Target, an Rv3235 family protein from Bifidobacterium angulatum: MPYHVVKISPEHLDKAHCHAMAVAACRMGILTMDVIRGKLSANGLRRAASAKVIERLQRLAFIIETRMSRDDEYKARLKYPPVMPHWLSGTFISQTCLEMCMQLSIGREIYWSNLRFEQIGCRWVCTFADIG

Starting binder, a nanobody: QVQLVESGGGLVQAGGSLRLSCAASGSISNIRSVGWYRQAPGKQRELVAVIASNGNTGYADSVEGRSTISSDNAKNTVYLQLSSLKPEDTAVYYCNALQPPPGSRFRMRQYWGQGTQVTVSS

Backbone model:
């Protein structure tokens, strides 16, 4: 995946772990945009995101679908170009909580995403998503 | 609604330093990030450094270790300190801000400054 900037704090953490979390966050950023623009069902994320995040994504997807059904140019700009991450930055606020922000594009439009990941058992789960 | 004005560019010898400033005015609340980009003749615009509203920073590999991005919120100004300048740093440097539009839209609005020329002589 061709993106250029990842910084995760604090700087003394295991770099392989930070890289793996950055890849996971980037993938989640892409998937959440795909849900919002109607290319993926929000239920496809139920093992990776909390119920609150899924509900929020479903509400946004509904709003966007309504706009796309009335405006073919809007649909063409949003639905078909690839989601491209440009840079990501994150901070472990504890050993089990990572907050990320990232810049994404779809075509010529830029989007900003704030995500929180929490370790629950053996898995990291997206527990907060603020897009836009 | 947001205006960005860059300053601090100029001609400098290789190995020297410059501090670029990006002053923001207008409706500047809720800016999510401010970034510095550069474009050399015949090349695509590339990211140099970014500072997000939560204070997190990021740097392109080409300037990591010799650049620092910072903000002074009292002056609504973001700075890019460049040191150990090389001729390949010669470019127009642009400031960019991302801000959500008012309302329920999730797309970011972008604002660009006019650019400031940095020329590094060998």
């Amino acid at each position: 995946m061709p993106y250029h900037v990842v910084k995760i704090s604090p700087e003394h953490l295991d770099k392989a772990h930070c890289h793996a979390m950055a890849v996971a966050a980037c993938r989640m950023g892409i998937l959440t945009m795909d849900v919002i623009r109607g290319k993926l069902s929000a239920n496809g994320l139920r093992r990776a995101a909390s119920a609150k995040v899924i509900e929020r994504l479903q509400r946004l997807a509904f709003i966007i679908e309504t706009r796309m059904s009335r405006d073919d140019e809007y649909k063409a700009r949003l639905k078909y170009p690839p989601v491209m991450p440009h840079w990501l930055s994150g901070t472990f606020i504890s050993q089990t909580c990572l907050e990320m922000c990232m810049q994404l594009s779809i075509g010529r439009e830029i989007y900003w995403s704030n995500l929180r990941f929490e370790q629950i058992g053996c898995r990291w789960v997206c527990t907060f998503a603020d897009i836009g | 609604q947001v205006q960005l004005v860059e300053s601090g560019g100029g001609l400098v010898q290789a190995g020297g330093s410059l501090r670029l400033s990006c002053a923001a005015s207008g409706s500047i609340s809720n800016i999510r990030s401010v970034g510095w980009y550069r474009q050399a003749p015949g090349k695509q615009r590339e990211l140099v450094a970014v500072i997000a509203s939560n204070g997190n920073t990021g740097y392109a590999d080409s300037v990591e270790g010799r650049s620092t991005i910072s903000s002074d919120n009292a002056k609504n100004t973001v700075y890019l300190q460049l040191s150990s300048l090389k001729p390949e740093d010669t470019a127009v440097y642009y400031c960019n801000a991302l801000q959500p539009p008012p309302g329920s839209r999730f797309r970011m609005r972008q604002y660009w400054g006019q650019g400031t020329q940095v020329t590094v002589s060998s």

The site lay largely on the target's strands, which presented W87, Q103 and the stretch from E109 to W112, with helical I36 and I64 alongside. The nanobody met it with all three CDR loops. Residues are numbered sequentially along each chain, not by an antibody convention.

All structures and binding outcomes here were computed, not measured. Each variant was built on and compared with the reference, the best design up to that point.

## Variant 1: L98Y

The binder's L98, in CDR3, rested against the target's Q103, I110 and W112. With L98Y, binding was predicted to be poorer, and the reference stood. No reliable pose emerged, but a rigid phenol ring may be too bulky for a space that held leucine.

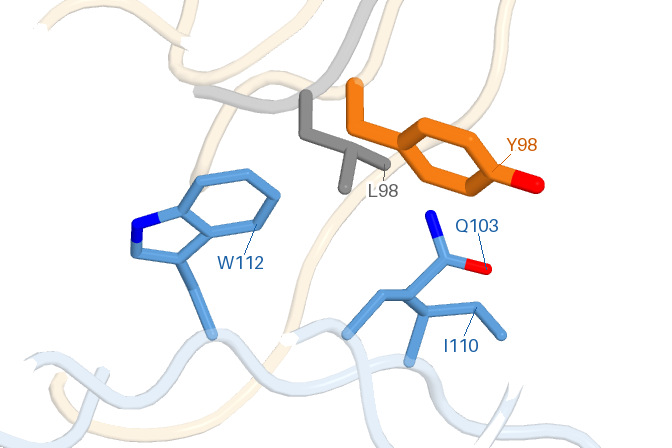
L98Y beside target Q103, I110 and W112, with the old side chain gray, the new one orange and target residues blue. Only one of the repeated predictions is pictured each time, with dashes for its possible hydrogen bonds; the discussion ignores those that don't recur across predictions.

## Variant 2: R107M

R107M replaced a CDR3 arginine that lay against the target's E109 and Y111 and formed a salt bridge with E109. The computed verdict was destabilizing, and the swap was dropped. The complex could not be modelled with confidence. Methionine keeps a long side chain without the charge, so it may have taken up room with no salt bridge to compensate.

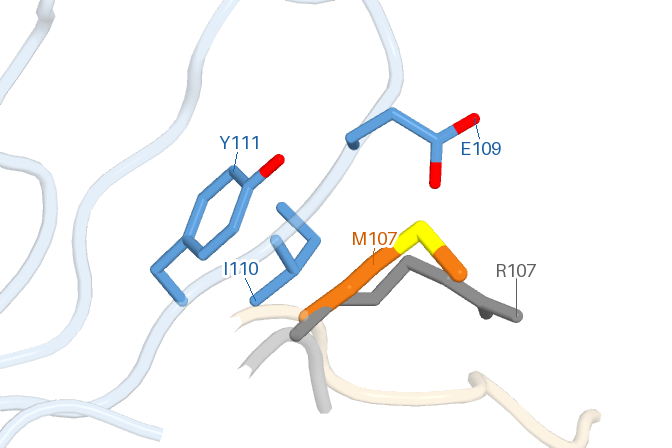
R107M with target E109, I110 and Y111.

## Variant 3: S33M

In CDR1, the binder's small S33 touched the target's W112. Modelling suggested that S33M cost the binder affinity, so serine stayed. The pose was uncertain, though a long side chain plausibly lacked room beside the tryptophan.

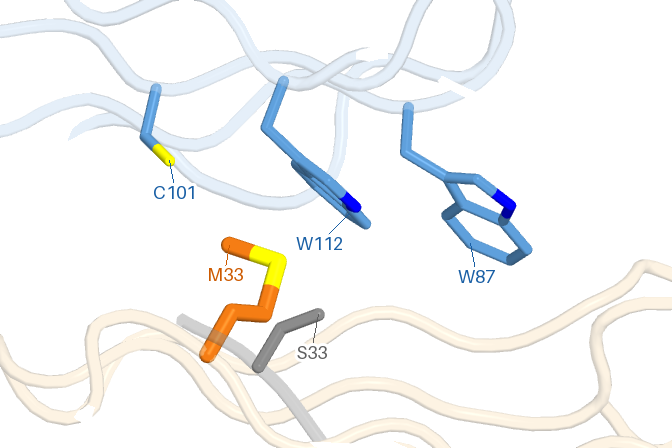
S33M with target W87, C101 and W112.

## Variant 4: A52L

The binder's A52 met the same target tryptophan, W112, from CDR2. Predictions for A52L pointed to poorer binding, and it was set aside. Leucine offers more hydrophobic surface than alanine, but without a trustworthy pose the contacts could not explain the loss.

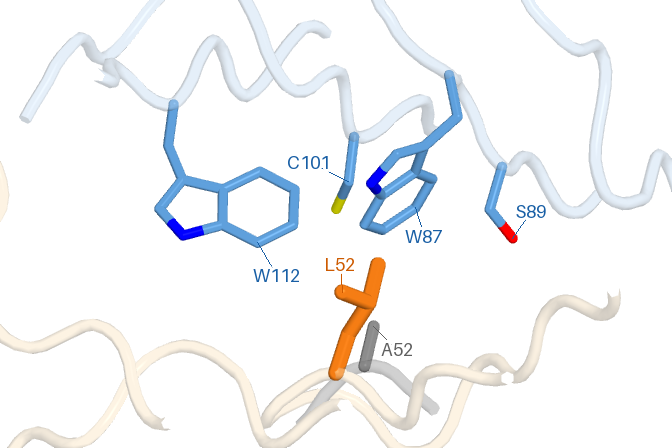
A52L with target W87, S89, C101 and W112.

## Variant 5: S33V

S33V put a short, branched side chain where the binder's serine touched target W112. This variant appeared to be a weaker binder in the model, had no dependable pose and was not kept. Methionine and valine are both larger than serine and lack its hydroxyl, so either size or polarity could have mattered.

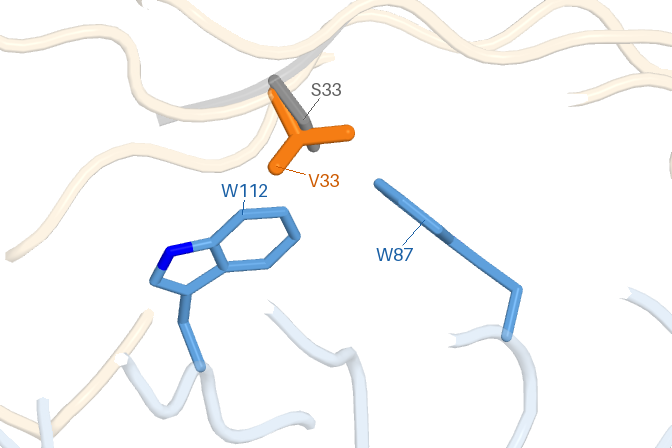
S33V laid onto the reference pose, with target W87 and W112.

## Variant 6: F106I+R107A

F106I+R107A changed two neighbours in CDR3. F106 sat among the target's I36, I64, Y111 and I131, while R107 held the salt bridge to target E109. With both swaps, binding was predicted to be better, and this variant became the reference.

I106 kept the phenylalanine's partners and also reached target L78. A107 still touched target E109 and Y111, without the salt bridge. The binder's R105 now lay near the target's like-charged R67. A branched aliphatic side chain may suit this largely aliphatic patch, but neither swap was tested alone, so neither can take the credit. The salt bridge was evidently dispensable in this combination.

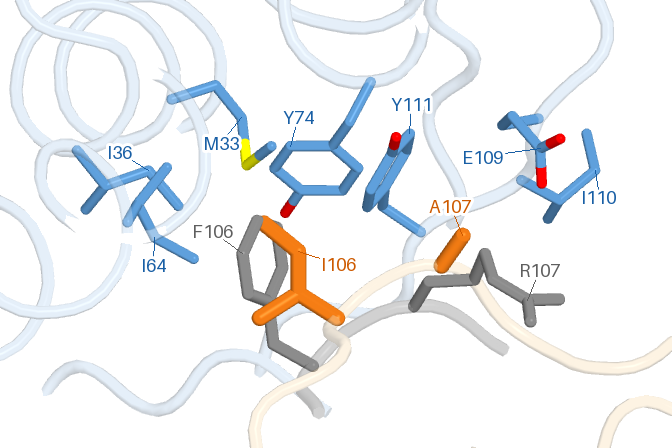
F106I+R107A with target M33, I36, I64, Y74, E109, I110 and Y111.

## Variant 7: L98F

L98F placed a ring without a hydroxyl where the binder's leucine met target Q103, I110 and W112. It was computed to be strongly destabilizing and was discarded. No convincing pose was found. Since tyrosine had also lost ground, the aromatic ring itself was the likelier problem.

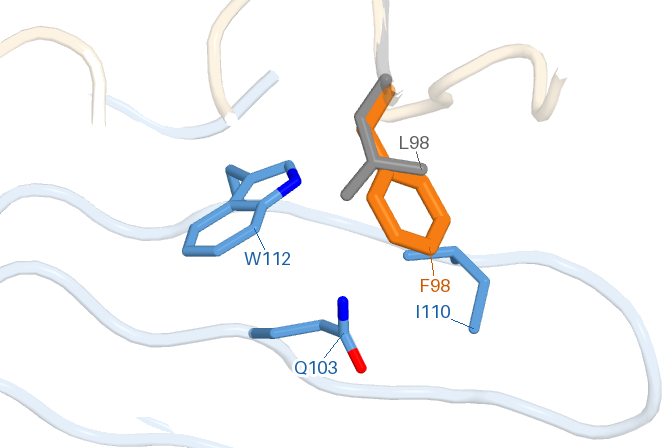
L98F with target Q103, I110 and W112.

## Variant 8: N54D

The binder's N54, in CDR2, only grazed the target's C101. Upon N54D, the binder lost predicted affinity, and asparagine was retained. D54 made the same faint contact, which left the result unexplained. One possibility is the cost of partly shielding a charge from water without giving it a partner.

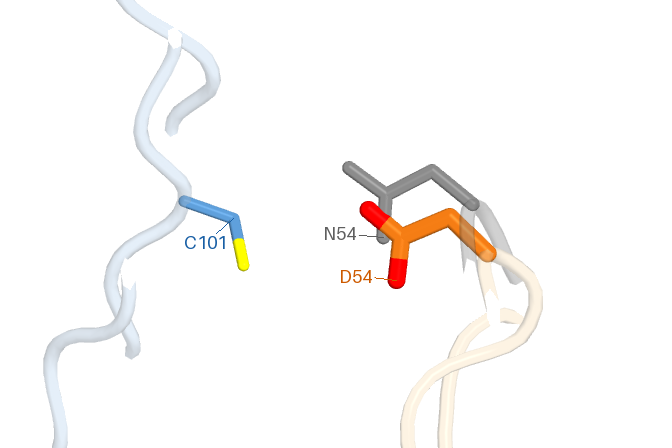
N54D with target C101.

## Variant 9: R32H

R32H altered a CDR1 arginine that lay against target W112 and hydrogen-bonded to the backbone of G132, the target's last residue. The calculation suggested much poorer binding, so the reference was unchanged. The pose was unreliable, but histidine is shorter and mostly uncharged, and probably could not reach G132.

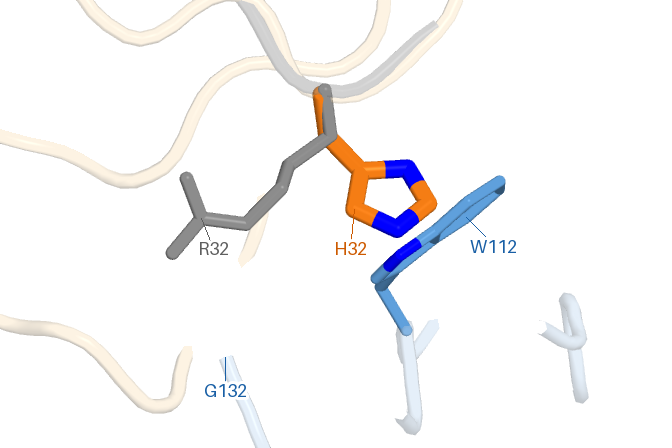
R32H laid onto the reference pose, with target W112 and G132.

## Variant 10: A107Y

The binder's A107 sat against the target's E109 and Y111. The A107Y variant looked far weaker in the prediction and was rejected. It could not be placed confidently. Together with the methionine result, this hinted that large uncharged side chains fit poorly here.

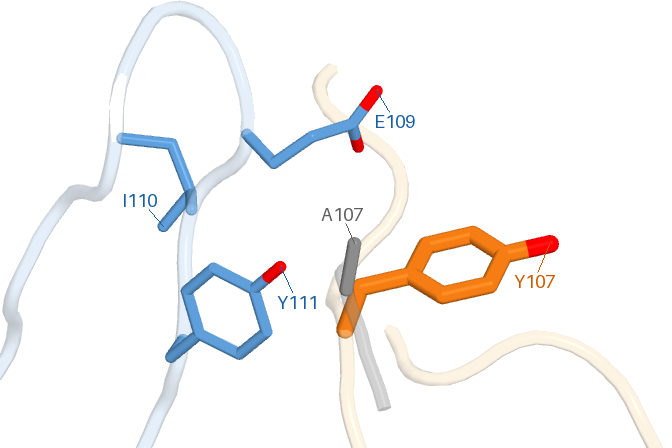
A107Y with target E109, I110 and Y111.

## Variant 11: R32P

R32P put proline in place of the binder arginine that touched target W112 and bonded to G132. Binding was expected to be much poorer, and arginine stayed. No credible pose resulted. Proline cannot donate a hydrogen bond, and its ring may also have distorted CDR1.

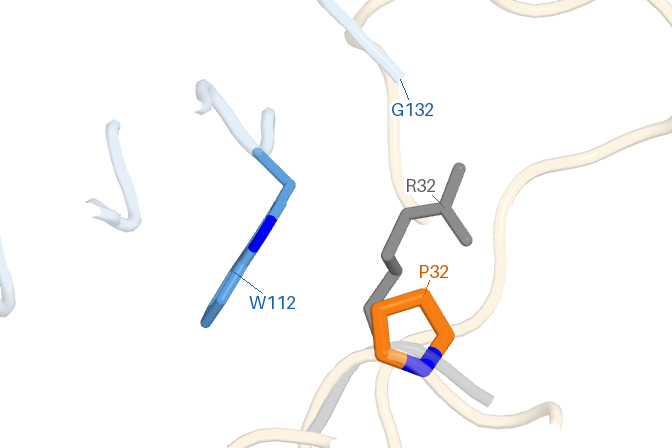
R32P laid onto the reference pose, with target W112 and G132.

## Variant 12: R32Y

R32Y offered a large aromatic side chain for the same contacts with target W112 and G132. The modelled effect was strongly destabilizing, and the swap was not adopted. The pose was again doubtful. Tyrosine can stack and donate a hydrogen bond, but apparently that did not replace arginine's flexible reach and charge.

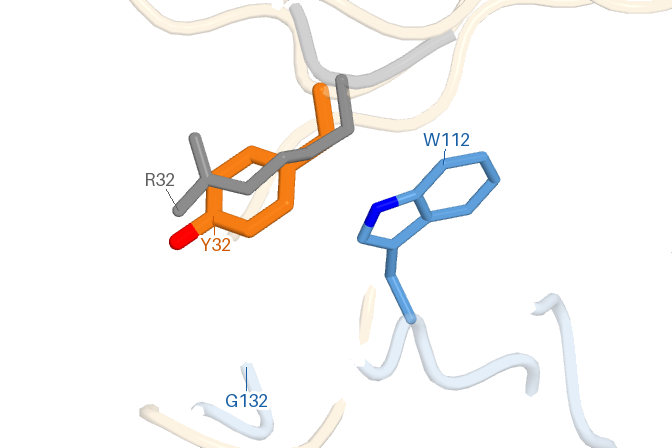
R32Y with target W112 and G132.

## Variant 13: T57Q

The binder's T57, in CDR2, only brushed the target's W87 and S89. Modelling suggested that the binder gained affinity upon T57Q, which joined the reference. Q57 formed a backbone hydrogen bond to target S89, while the binder's N56 lost its bond to target T91. Because the new bond involved backbone, the gain may have come from the loop settling differently against the strand.

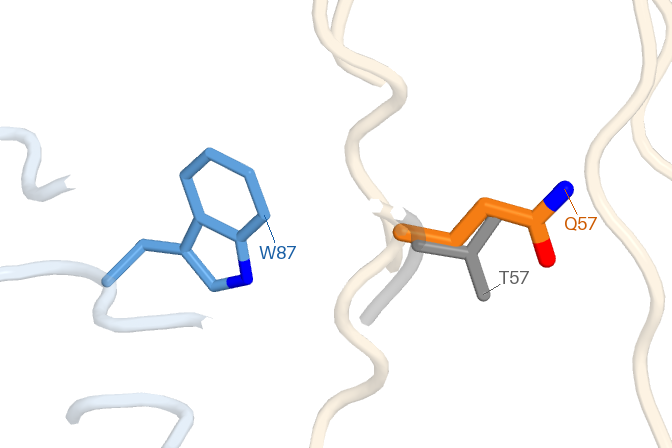
T57Q with target W87.

## Variant 14: A52I

A52I enlarged the binder alanine that touched target W112. The prediction indicated better binding, and the swap was carried forward. I52 contacted both target W87 and W112. The binder's S33 also gained contact with W87, and its V50 with target V6, although its Y37 lost a hydrogen bond to target Q103.

Packing against both tryptophans probably outweighed that loss. Hydrophobic bulk alone cannot be the reason, since leucine had scored poorly. Isoleucine branches closer to the backbone and may fit better, though leucine was tried on an earlier reference.

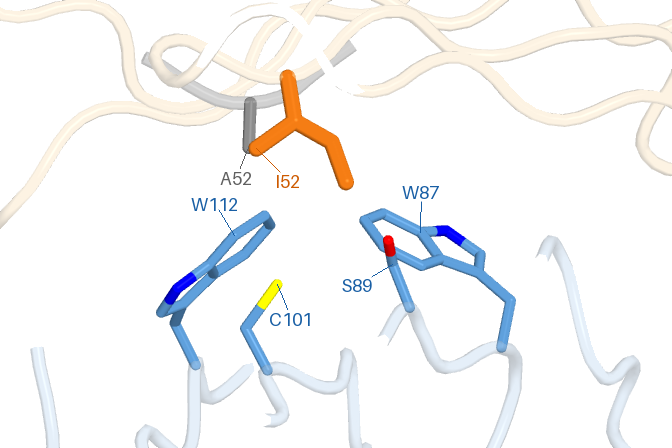
A52I with target W87, S89, C101 and W112.

## Variant 15: R105K

In CDR3, the binder's R105 made only marginal contact with the target's R67. The R105K variant seemed no different as a binder in the model, so the reference kept arginine. K105 was just as peripheral. The swap preserved the positive charge and so said little about any repulsion from R67.

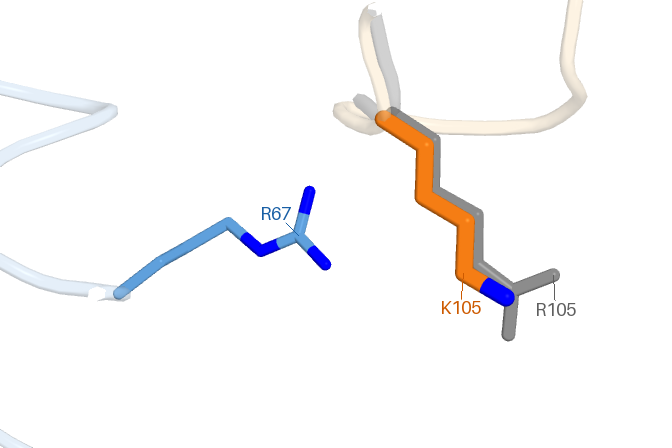
R105K with target R67.

## Variant 16: L98F

L98F was tried on the reference that now carried Q57 and I52, where the binder's L98 still met target Q103, I110 and W112. Predicted binding was much poorer, and leucine remained. Once more there was no reliable pose, suggesting that the CDR2 swaps had not made room for a ring.

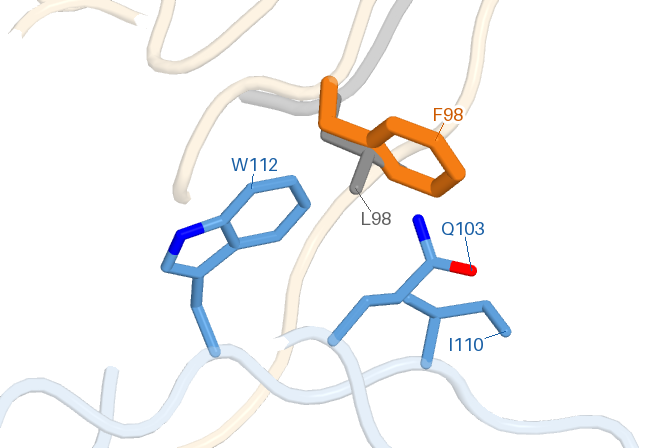
L98F with target Q103, I110 and W112.

## Variant 17: R32V

R32V put a small hydrophobic residue where the binder's arginine engaged target W112 and G132. It was computed to be strongly destabilizing and was left out. Here the pose could be read: V32 still touched W112, but the bond to G132 was gone. Like the other swaps at this position, it suggested that arginine's long, charged side chain supplied something that packing alone could not.

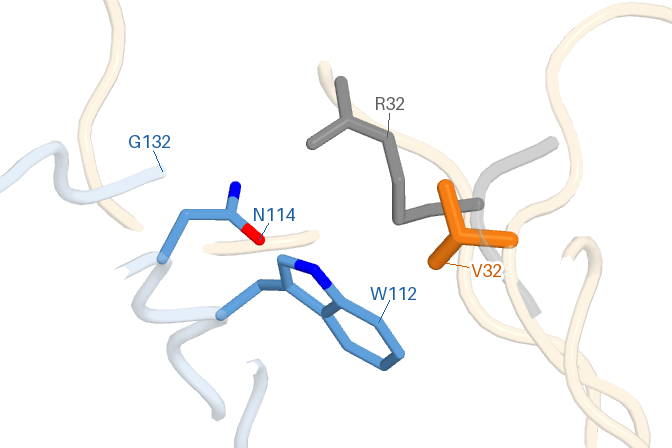
R32V with target W112, N114 and G132.

## Variant 18: V50N

The binder's V50, in CDR2, lay against the target's V6 and W87. Upon V50N, the binder retained its predicted affinity, and the reference stayed as it was. N50 kept W87 but lost V6, and the binder's S33 also lost touch with W87. Those lost contacts probably contributed little.

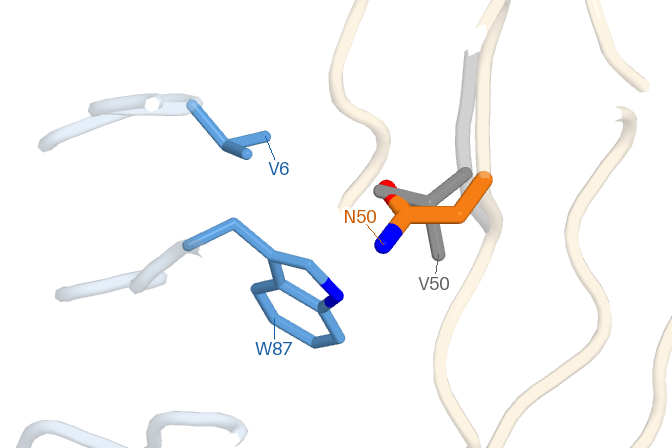
V50N with target V6 and W87.

## The best design

The best design was variant 14, carrying A52I+T57Q+F106I+R107A: QVQLVESGGGLVQAGGSLRLSCAASGSISNIRSVGWYRQAPGKQRELVAVIISNGNQGYADSVEGRSTISSDNAKNTVYLQLSSLKPEDTAVYYCNALQPPPGSRIAMRQYWGQGTQVTVSS

It was predicted to bind far better than the starting nanobody, and its interface was modelled with confidence.

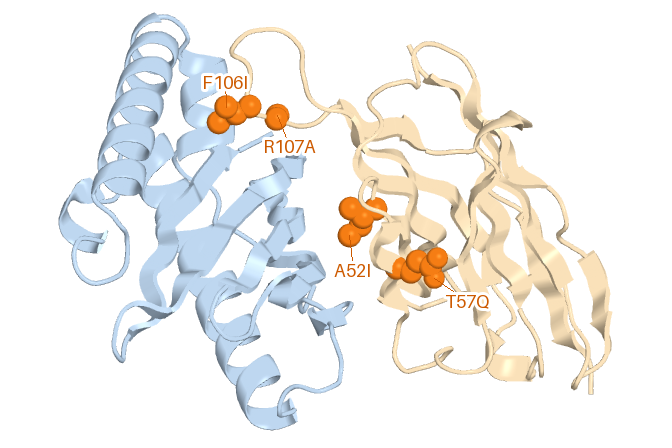
The whole final complex, with the target pale blue, the binder pale orange and the side chains that differ from the start as orange spheres.

## What the predictions favor

The predictions favored close packing around the target's W112, with leucine at binder position 98, serine at 33 and isoleucine at 52, the last two also meeting target W87. Arginine at binder position 32 linked W112 to the backbone of target G132, and every replacement tried was predicted to be much weaker.

In CDR3, they favored the pairing of I106, against target I64, L78, Y111 and I131, with a small A107. The binder's M108 made a backbone-to-backbone hydrogen bond with target I110, and its Q110 bonded to the backbone of target R108, though neither position was varied. In CDR2, glutamine was preferred to threonine at 57, with neighbouring N56 supplying the bond to target S89 in the final model. Binder positions 50 and 105 each tolerated the one swap tried.

The predictions argued against aromatic rings at binder position 98, methionine or tyrosine at 107, methionine or valine at 33, leucine at 52 and aspartate at 54. On this surface, side-chain shape appeared to matter more than added hydrophobic bulk.